Engineer: The target is a transposase from Lactobacillaceae, possibly just one domain of it: MKYDDKLIEEIKKRFTKKKNTLYWVRIAYQRYSKQLNVFFEYAKIGTATHSEQIGRYVESEKERMPELAKRVKTETNVSVELDDFE

The starting design is a 93-residue minibinder: GRFETLDDDIASLDMEPSKSGFVYAKAITKDGSPVYLAGTAHFDDDDNLIATLTREDTKKKIILTIPRANLTAEERELFKRARRIWEARREAR

Backbone model:
């Protein structure tokens, strides 16, 4: 899907692998807006987390997000966290 | 009102914590439009709830204060628990 491909490109651009820095992607279900918001997040160890929204999916795509997370990990080596899916 | 903010455009707020420890909210502006928000919240030294939220439409950060007098005991427990969850997740990284 073209939107997934763009998302993966945006992750690759941001994954600079700096020393002592943790990186992950967070996909969060926003219960009020019914949107799945995708964030690229990183933190140098001992410092505050930085977060940038890099994508958004509609609620109907919620059930396929575990498969997208697997693809992201395979293609970028960045771990994906799924928040508030329950 | 029930909350205080520097943004005078907000007329009402519905806000709750989630199992992940984040806080989600829906605000209604004075012209009746919905605004969706997400972020974190903590208690200050006077037990007021300080929510630091990002507007999903503009990405602008806003800070909302719910005075202690405007929170029920149940709401205080929910937000305290959410804050503990959020902090534990940060420390585990």

How does it sit?

Analyst: Every structure and binding effect here is predicted by computation rather than measured in a laboratory. The binder lies against the target's strands and adjoining loops. Binder Asp14, Tyr24, Lys26 and Tyr36 gather around target Tyr32, and binder Glu16 pairs with target Arg31. Binder Ser18, Ser20 and Tyr24 hydrogen-bond to target Asp84, while binder Arg89 and Arg93 form salt bridges with target Glu81.

Engineer: What happens with Lys59→Ile and Arg89→Lys in the binder?

Analyst: Lys59 hydrogen-bonds to target Gln53 near target Arg56, and Arg89 pairs with target Glu81 and Asp83. Computed binding goes up sharply, making this variant the baseline. Ile59 rests against target Gln53, Lys89 keeps both salt bridges, and binder Phe22 gains contact with target Ala28 and Phe39. Removing a positive charge near target Arg56 may relieve repulsion, though neither mutation can be credited alone.

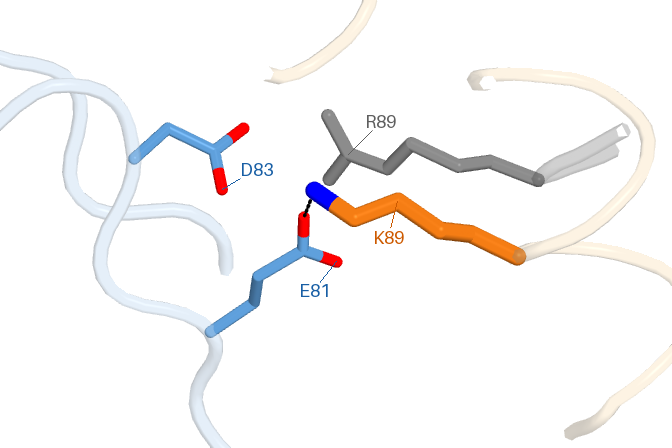
Arg89→Lys is shown with the old side chain gray, the new one orange, and target Glu81 and Asp83 blue. The close-ups each come from a single predicted structure, whose polar contacts are dashed; the discussion ignores those that don't recur across predictions.

Engineer: From that baseline, what about Glu16→Arg with Trp86→Phe?

Analyst: Glu16 makes the salt bridge to target Arg31, and Trp86, on the helix, lies against target Thr49. The variant ranks far lower. Arg16 only grazes target Tyr32, and Phe86 has no lasting contact. The charge reversal and the smaller ring could both contribute.

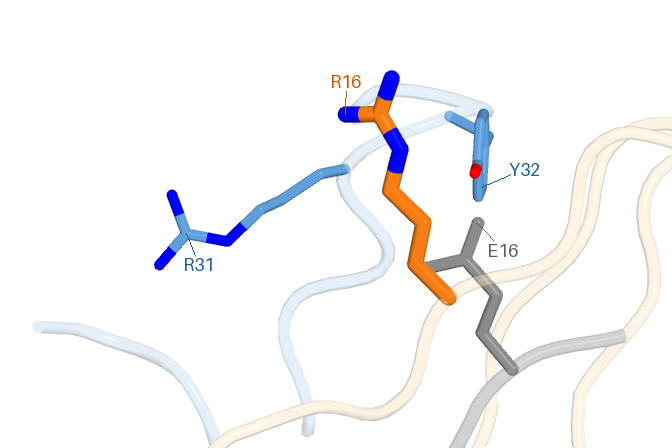
Glu16→Arg is shown with target Arg31 and Tyr32.

Engineer: And Asp14→Pro with Lys89→Arg?

Analyst: Asp14, in the first strand, brushes target Tyr32, while Lys89 pairs with target Glu81 and Asp83. Computed binding goes down steeply, and no reliable placement emerges. Arginine made those same salt bridges in the starting design, so suspicion falls on proline, which lacks the backbone hydrogen used in strand pairing.

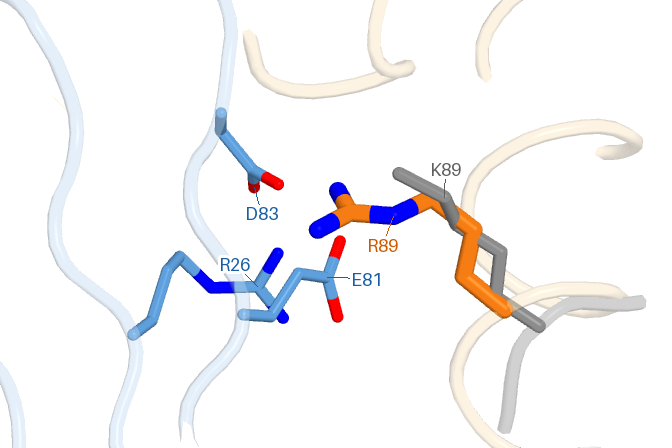
Lys89→Arg is laid onto the earlier design's pose beside target Arg26, Glu81 and Asp83.

Engineer: How do Lys26→Leu and Arg90→Gln fare?

Analyst: Lys26 lies against target Tyr32. Arg90 hydrogen-bonds to target Thr49 and the backbone of target Lys44 and Thr47. This pair ranks much lower. Leu26 still touches the tyrosine and Gln90 keeps only the bond to target Thr49, while binder Phe22 and Tyr24 lose target Ala28. This variant alone cannot show which mutation is responsible.

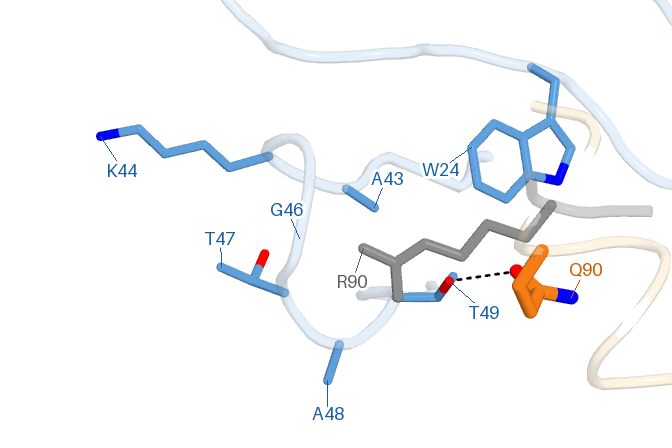
Arg90→Gln is shown with target residues including Trp24, Lys44, Thr47 and Thr49.

Engineer: What does Glu16→Val do?

Analyst: It replaces the acid paired with target Arg31. Computed binding goes far down, leaving the binder's position uncertain. Valine suits strands but carries no charge, so the lost salt bridge is the likely cause.

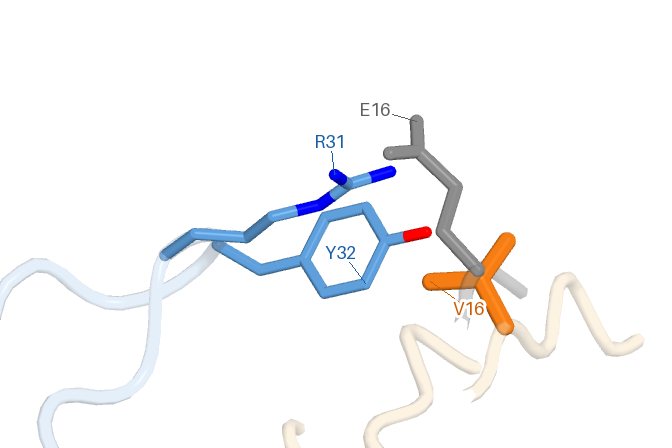
Glu16→Val appears beside target Arg31 and Tyr32.

Engineer: What about Glu16→Met with Tyr36→Thr?

Analyst: Glu16 pairs with target Arg31, and Tyr36, in the third strand, covers target Gln30, Tyr32 and Ser33. The variant ranks far lower, with no dependable arrangement of the complex. Methionine offers length without charge, and threonine lacks the broad ring, so either could hurt.

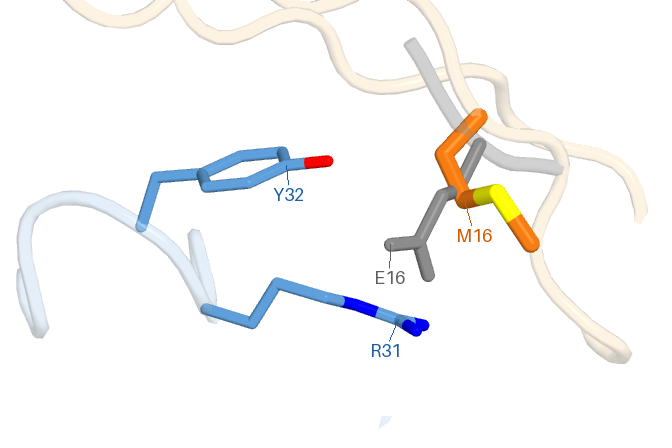
Glu16→Met is overlaid on the earlier design's pose with target Arg31 and Tyr32.

Engineer: And Lys89→Leu?

Analyst: Lys89 reaches from the helix to target Glu81 and Asp83. With leucine, computed binding goes down heavily and the docking is unresolved. Leucine favors helices, so the problem is probably leaving two target acids without this positive partner.

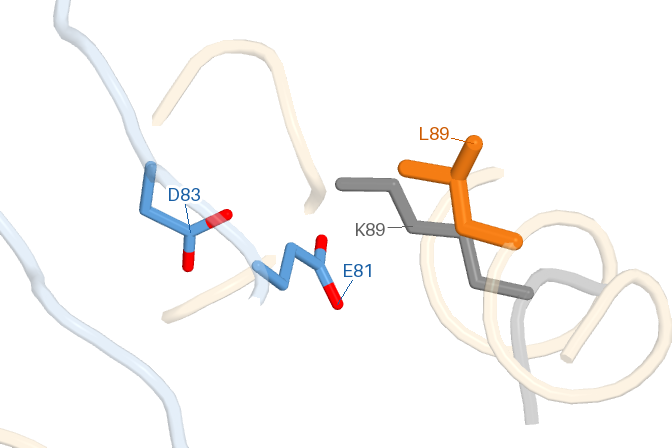
Lys89→Leu is drawn with target Glu81 and Asp83.

Engineer: How does Leu37→Tyr compare?

Analyst: Leu37, in the third strand, has a backbone hydrogen bond with target Gln30. The variant ranks much lower and cannot be placed with confidence. Tyrosine could make the same backbone bond, so the contacts do not explain this result.

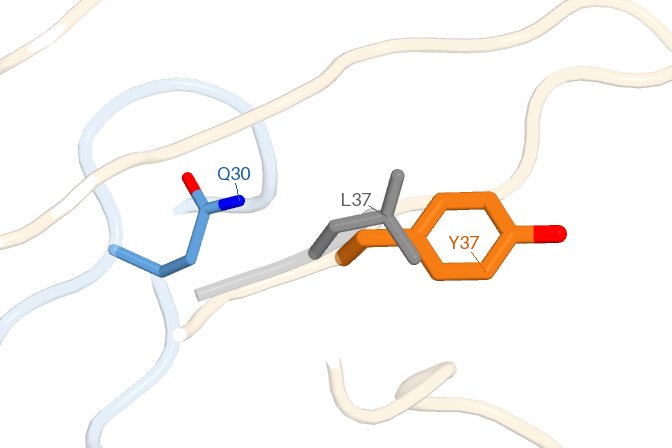
Leu37→Tyr appears with target Gln30.

Engineer: What comes of Arg90→Leu?

Analyst: Arg90 donates hydrogen bonds to target Lys44, Thr47 and Thr49. Computed binding goes down sharply, and there is no trustworthy pose. Leucine's side chain cannot hydrogen-bond, which may make it a poor match for this polar stretch of the target.

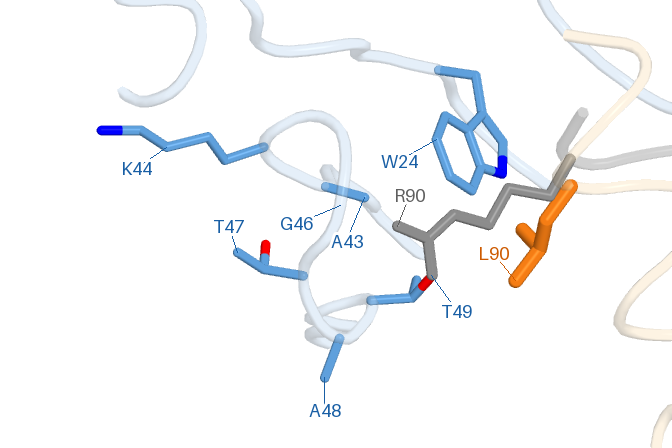
Arg90→Leu is shown among target residues including Trp24, Lys44, Thr47 and Thr49.

Engineer: And Glu16→Val with Arg93→Trp?

Analyst: Glu16 pairs with target Arg31. Arg93, the binder's last residue, touches target Trp24 and pairs with target Glu81, though it sits near target Arg26. The combination ranks far lower, with its placement unclear. Glu16→Val is already costly alone, so this says little about tryptophan.

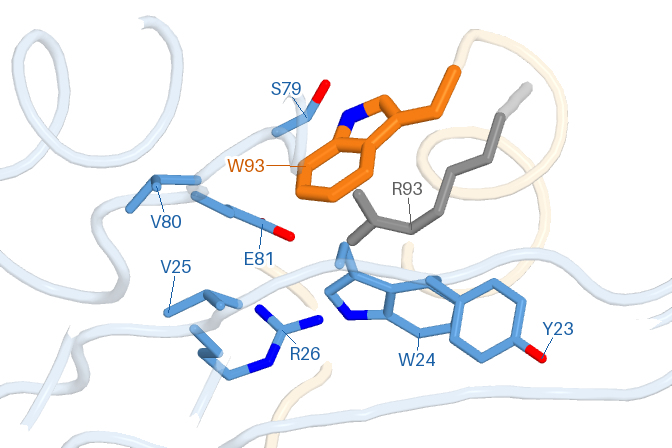
Arg93→Trp is drawn with target residues including Trp24, Arg26 and Glu81.

Engineer: What about Tyr24→Thr?

Analyst: Tyr24, in the second strand, spans target Ala28, Tyr29, Gln30 and Tyr32 and hydrogen-bonds to target Asp84. Computed binding goes down a long way, with no settled pose. Threonine has a hydroxyl too, but is probably too short to reach the acid or cover that surface.

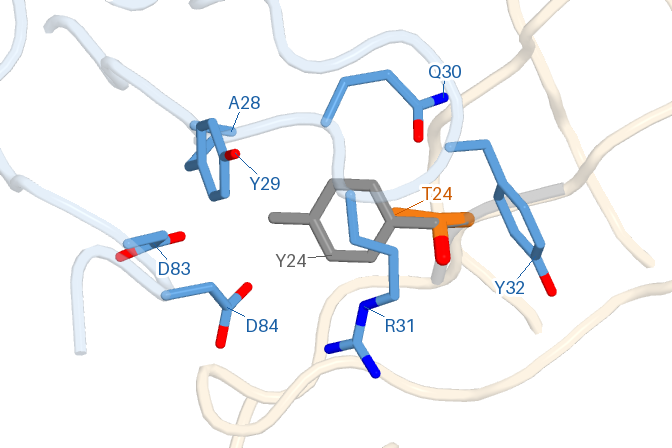
Tyr24→Thr is laid onto the earlier design's pose near target Ala28, Gln30, Tyr32 and Asp84.

Engineer: How does Ala25→Val fare?

Analyst: Ala25 makes only glancing contact with target Gln30 and Tyr32. The variant ranks much lower, and its position on the target is unreliable. Such faint contacts do not explain that, though valine might crowd the binder's own fold.

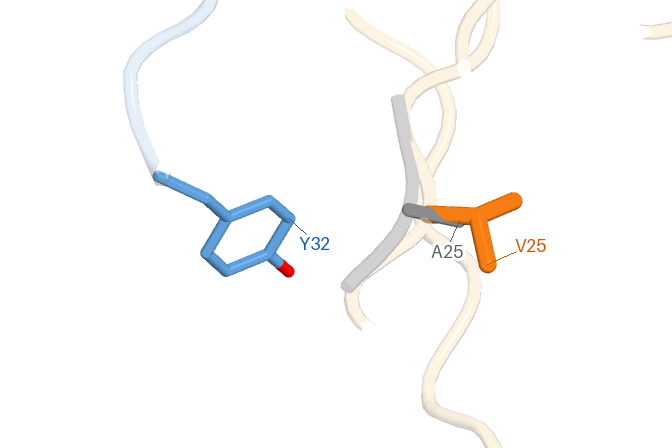
Ala25→Val appears beside target Tyr32.

Engineer: What about Arg90→Gln alone?

Analyst: Arg90 has those hydrogen bonds to target Lys44, Thr47 and Thr49. Computed binding goes up, and Gln90 joins Ile59 and Lys89 in the baseline. Glutamine gives up the bonds and rests against target Trp24, so they appear dispensable. Since leucine ranks far lower here, a compact side chain that stays polar may fit best. This also implicates Lys26→Leu, alone or in combination, in the earlier pair's loss.

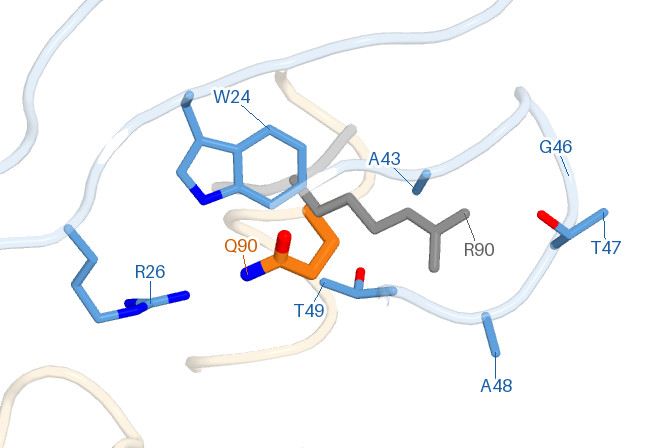
Arg90→Gln is shown with target residues including Trp24, Arg26, Thr47 and Thr49.

Engineer: From there, what do Ala25→Asn and Gln90→Ile do?

Analyst: Ala25 skims target Gln30 and Tyr32, and Gln90 lies on target Trp24. The variant ranks far lower, without a credible docking. Both mutations echo earlier losses, a larger residue at 25 and a hydrophobic one at 90, but their effects cannot be separated.

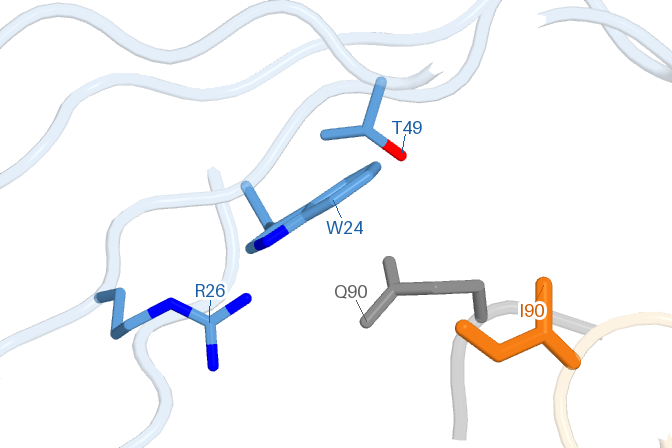
Gln90→Ile is overlaid on the earlier design's pose with target Trp24, Arg26 and Thr49.

Engineer: And Asp14→Glu?

Analyst: Asp14 sits against target Tyr32 in this baseline. Computed binding is essentially unchanged, so aspartate stays. Glutamate keeps both the charge and the contact, suggesting there is room for the extra carbon but no benefit from it.

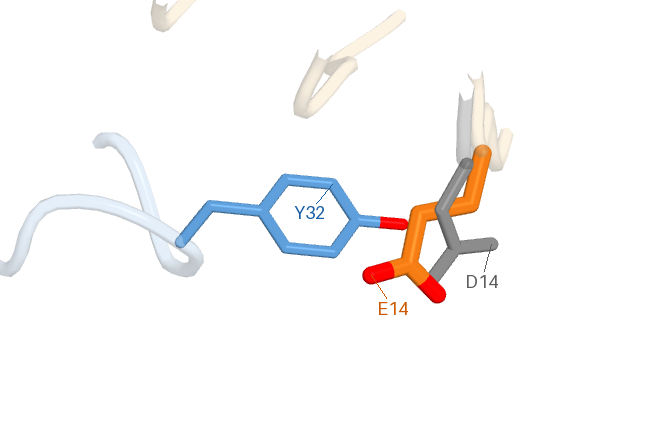
Asp14→Glu is drawn with target Tyr32.

Engineer: What happens with Lys19→Asn and Lys61→Leu?

Analyst: Lys19, in a loop, just reaches target Asp84, while Lys61, in the sixth strand, hydrogen-bonds to the backbone of target Ser51. Together the mutations rank much lower. Asn19 remains marginal, Leu61 has no stable contact, and binder Phe22 loses target Ala28 and Phe39. The missing hydrogen bond is a plausible cause, although the loop mutation may contribute.

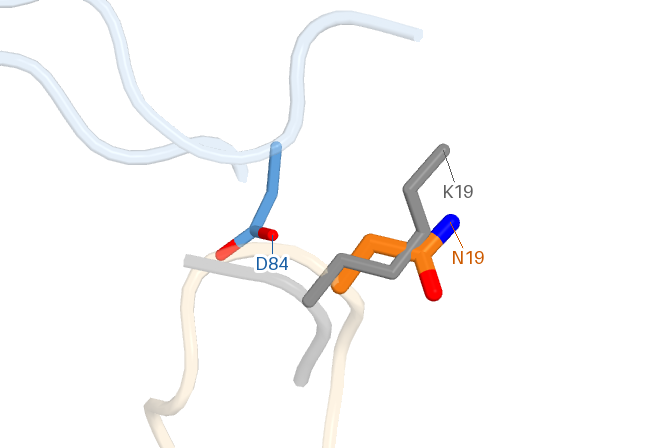
Lys19→Asn appears beside target Asp84.

Engineer: How about Tyr24→Met?

Analyst: Tyr24 covers the target from Ala28 to Gln30, plus Tyr32, and bonds to target Asp84. Computed binding goes down steeply. Met24 touches target Gln30, Arg31 and Tyr32 but loses the acid, and binder Phe22 and Thr54 leave target Phe39. Taken with the threonine result, this suggests the site needs a broad ring with a hydroxyl at its far end.

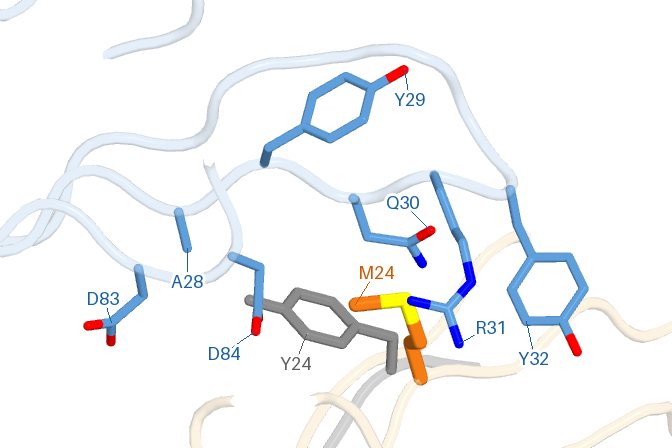
Tyr24→Met is shown with target residues including Ala28, Gln30, Arg31, Tyr32 and Asp84.

Engineer: And Thr54→Gly?

Analyst: Thr54, in the fifth strand, leans on target Phe39. The variant ranks far lower, with no well-defined placement. Glycine removes the side chain and adds flexibility, so it may cost both the contact and the strand's stability.

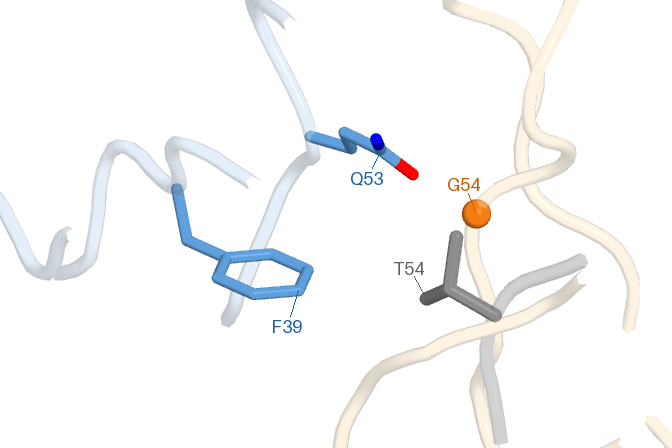
Thr54→Gly is drawn with target Phe39 and Gln53.

Engineer: What about Ser20→Ala with Arg93→Phe?

Analyst: Ser20, in a loop, touches target Asp83 and hydrogen-bonds to target Asp84. Arg93 meets target Trp24 and Glu81. Computed binding goes far down, and the pose is uncertain. Each mutation removes a polar group that serves a target acid, so either could be responsible.

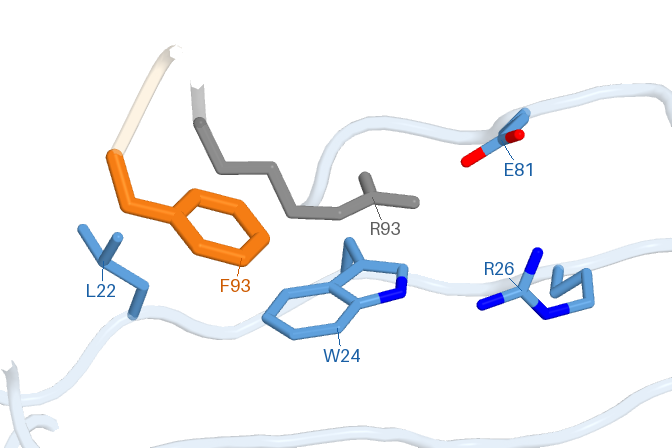
Arg93→Phe is laid onto the earlier design's pose beside target Leu22, Trp24, Arg26 and Glu81.

Engineer: Which design ranks highest overall?

Analyst: The one carrying Lys59→Ile, Arg89→Lys and Arg90→Gln ranks far higher than the start and has a confidently predicted interface. Its sequence is: GRFETLDDDIASLDMEPSKSGFVYAKAITKDGSPVYLAGTAHFDDDDNLIATLTREDTIKKIILTIPRANLTAEERELFKRARRIWEAKQEAR

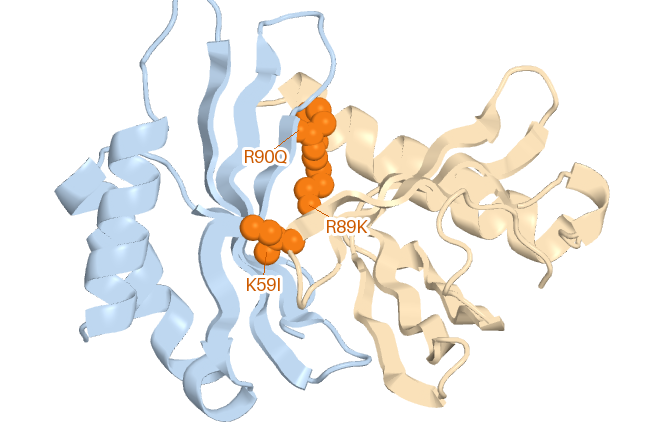
The final complex is shown with the target pale blue, the binder pale orange, and side chains differing from the start as orange spheres.

Engineer: What does this target want from a binder?

Analyst: The predictions favor matched charges, with an acid at binder position 16 for target Arg31 and a positive side chain at 89 for target Glu81 and Asp83. They favor tyrosine at binder position 24 to cover the target's strand and reach its Asp84, threonine at 54 against target Phe39, and glutamine at 90 beside target Trp24.

Support for the binder's uncharged Ile59, and for keeping its Ser20, Lys26, Tyr36, Lys61, Trp86 and Arg93, is less direct because it comes from paired mutations. Binder position 14 accepts either acid.

On the binder, the predictions argue against hydrophobic replacements at 16, 89 or 90, losing the tyrosine at 24, adding bulk at Ala25 or Leu37, glycine at 54, and probably proline at 14.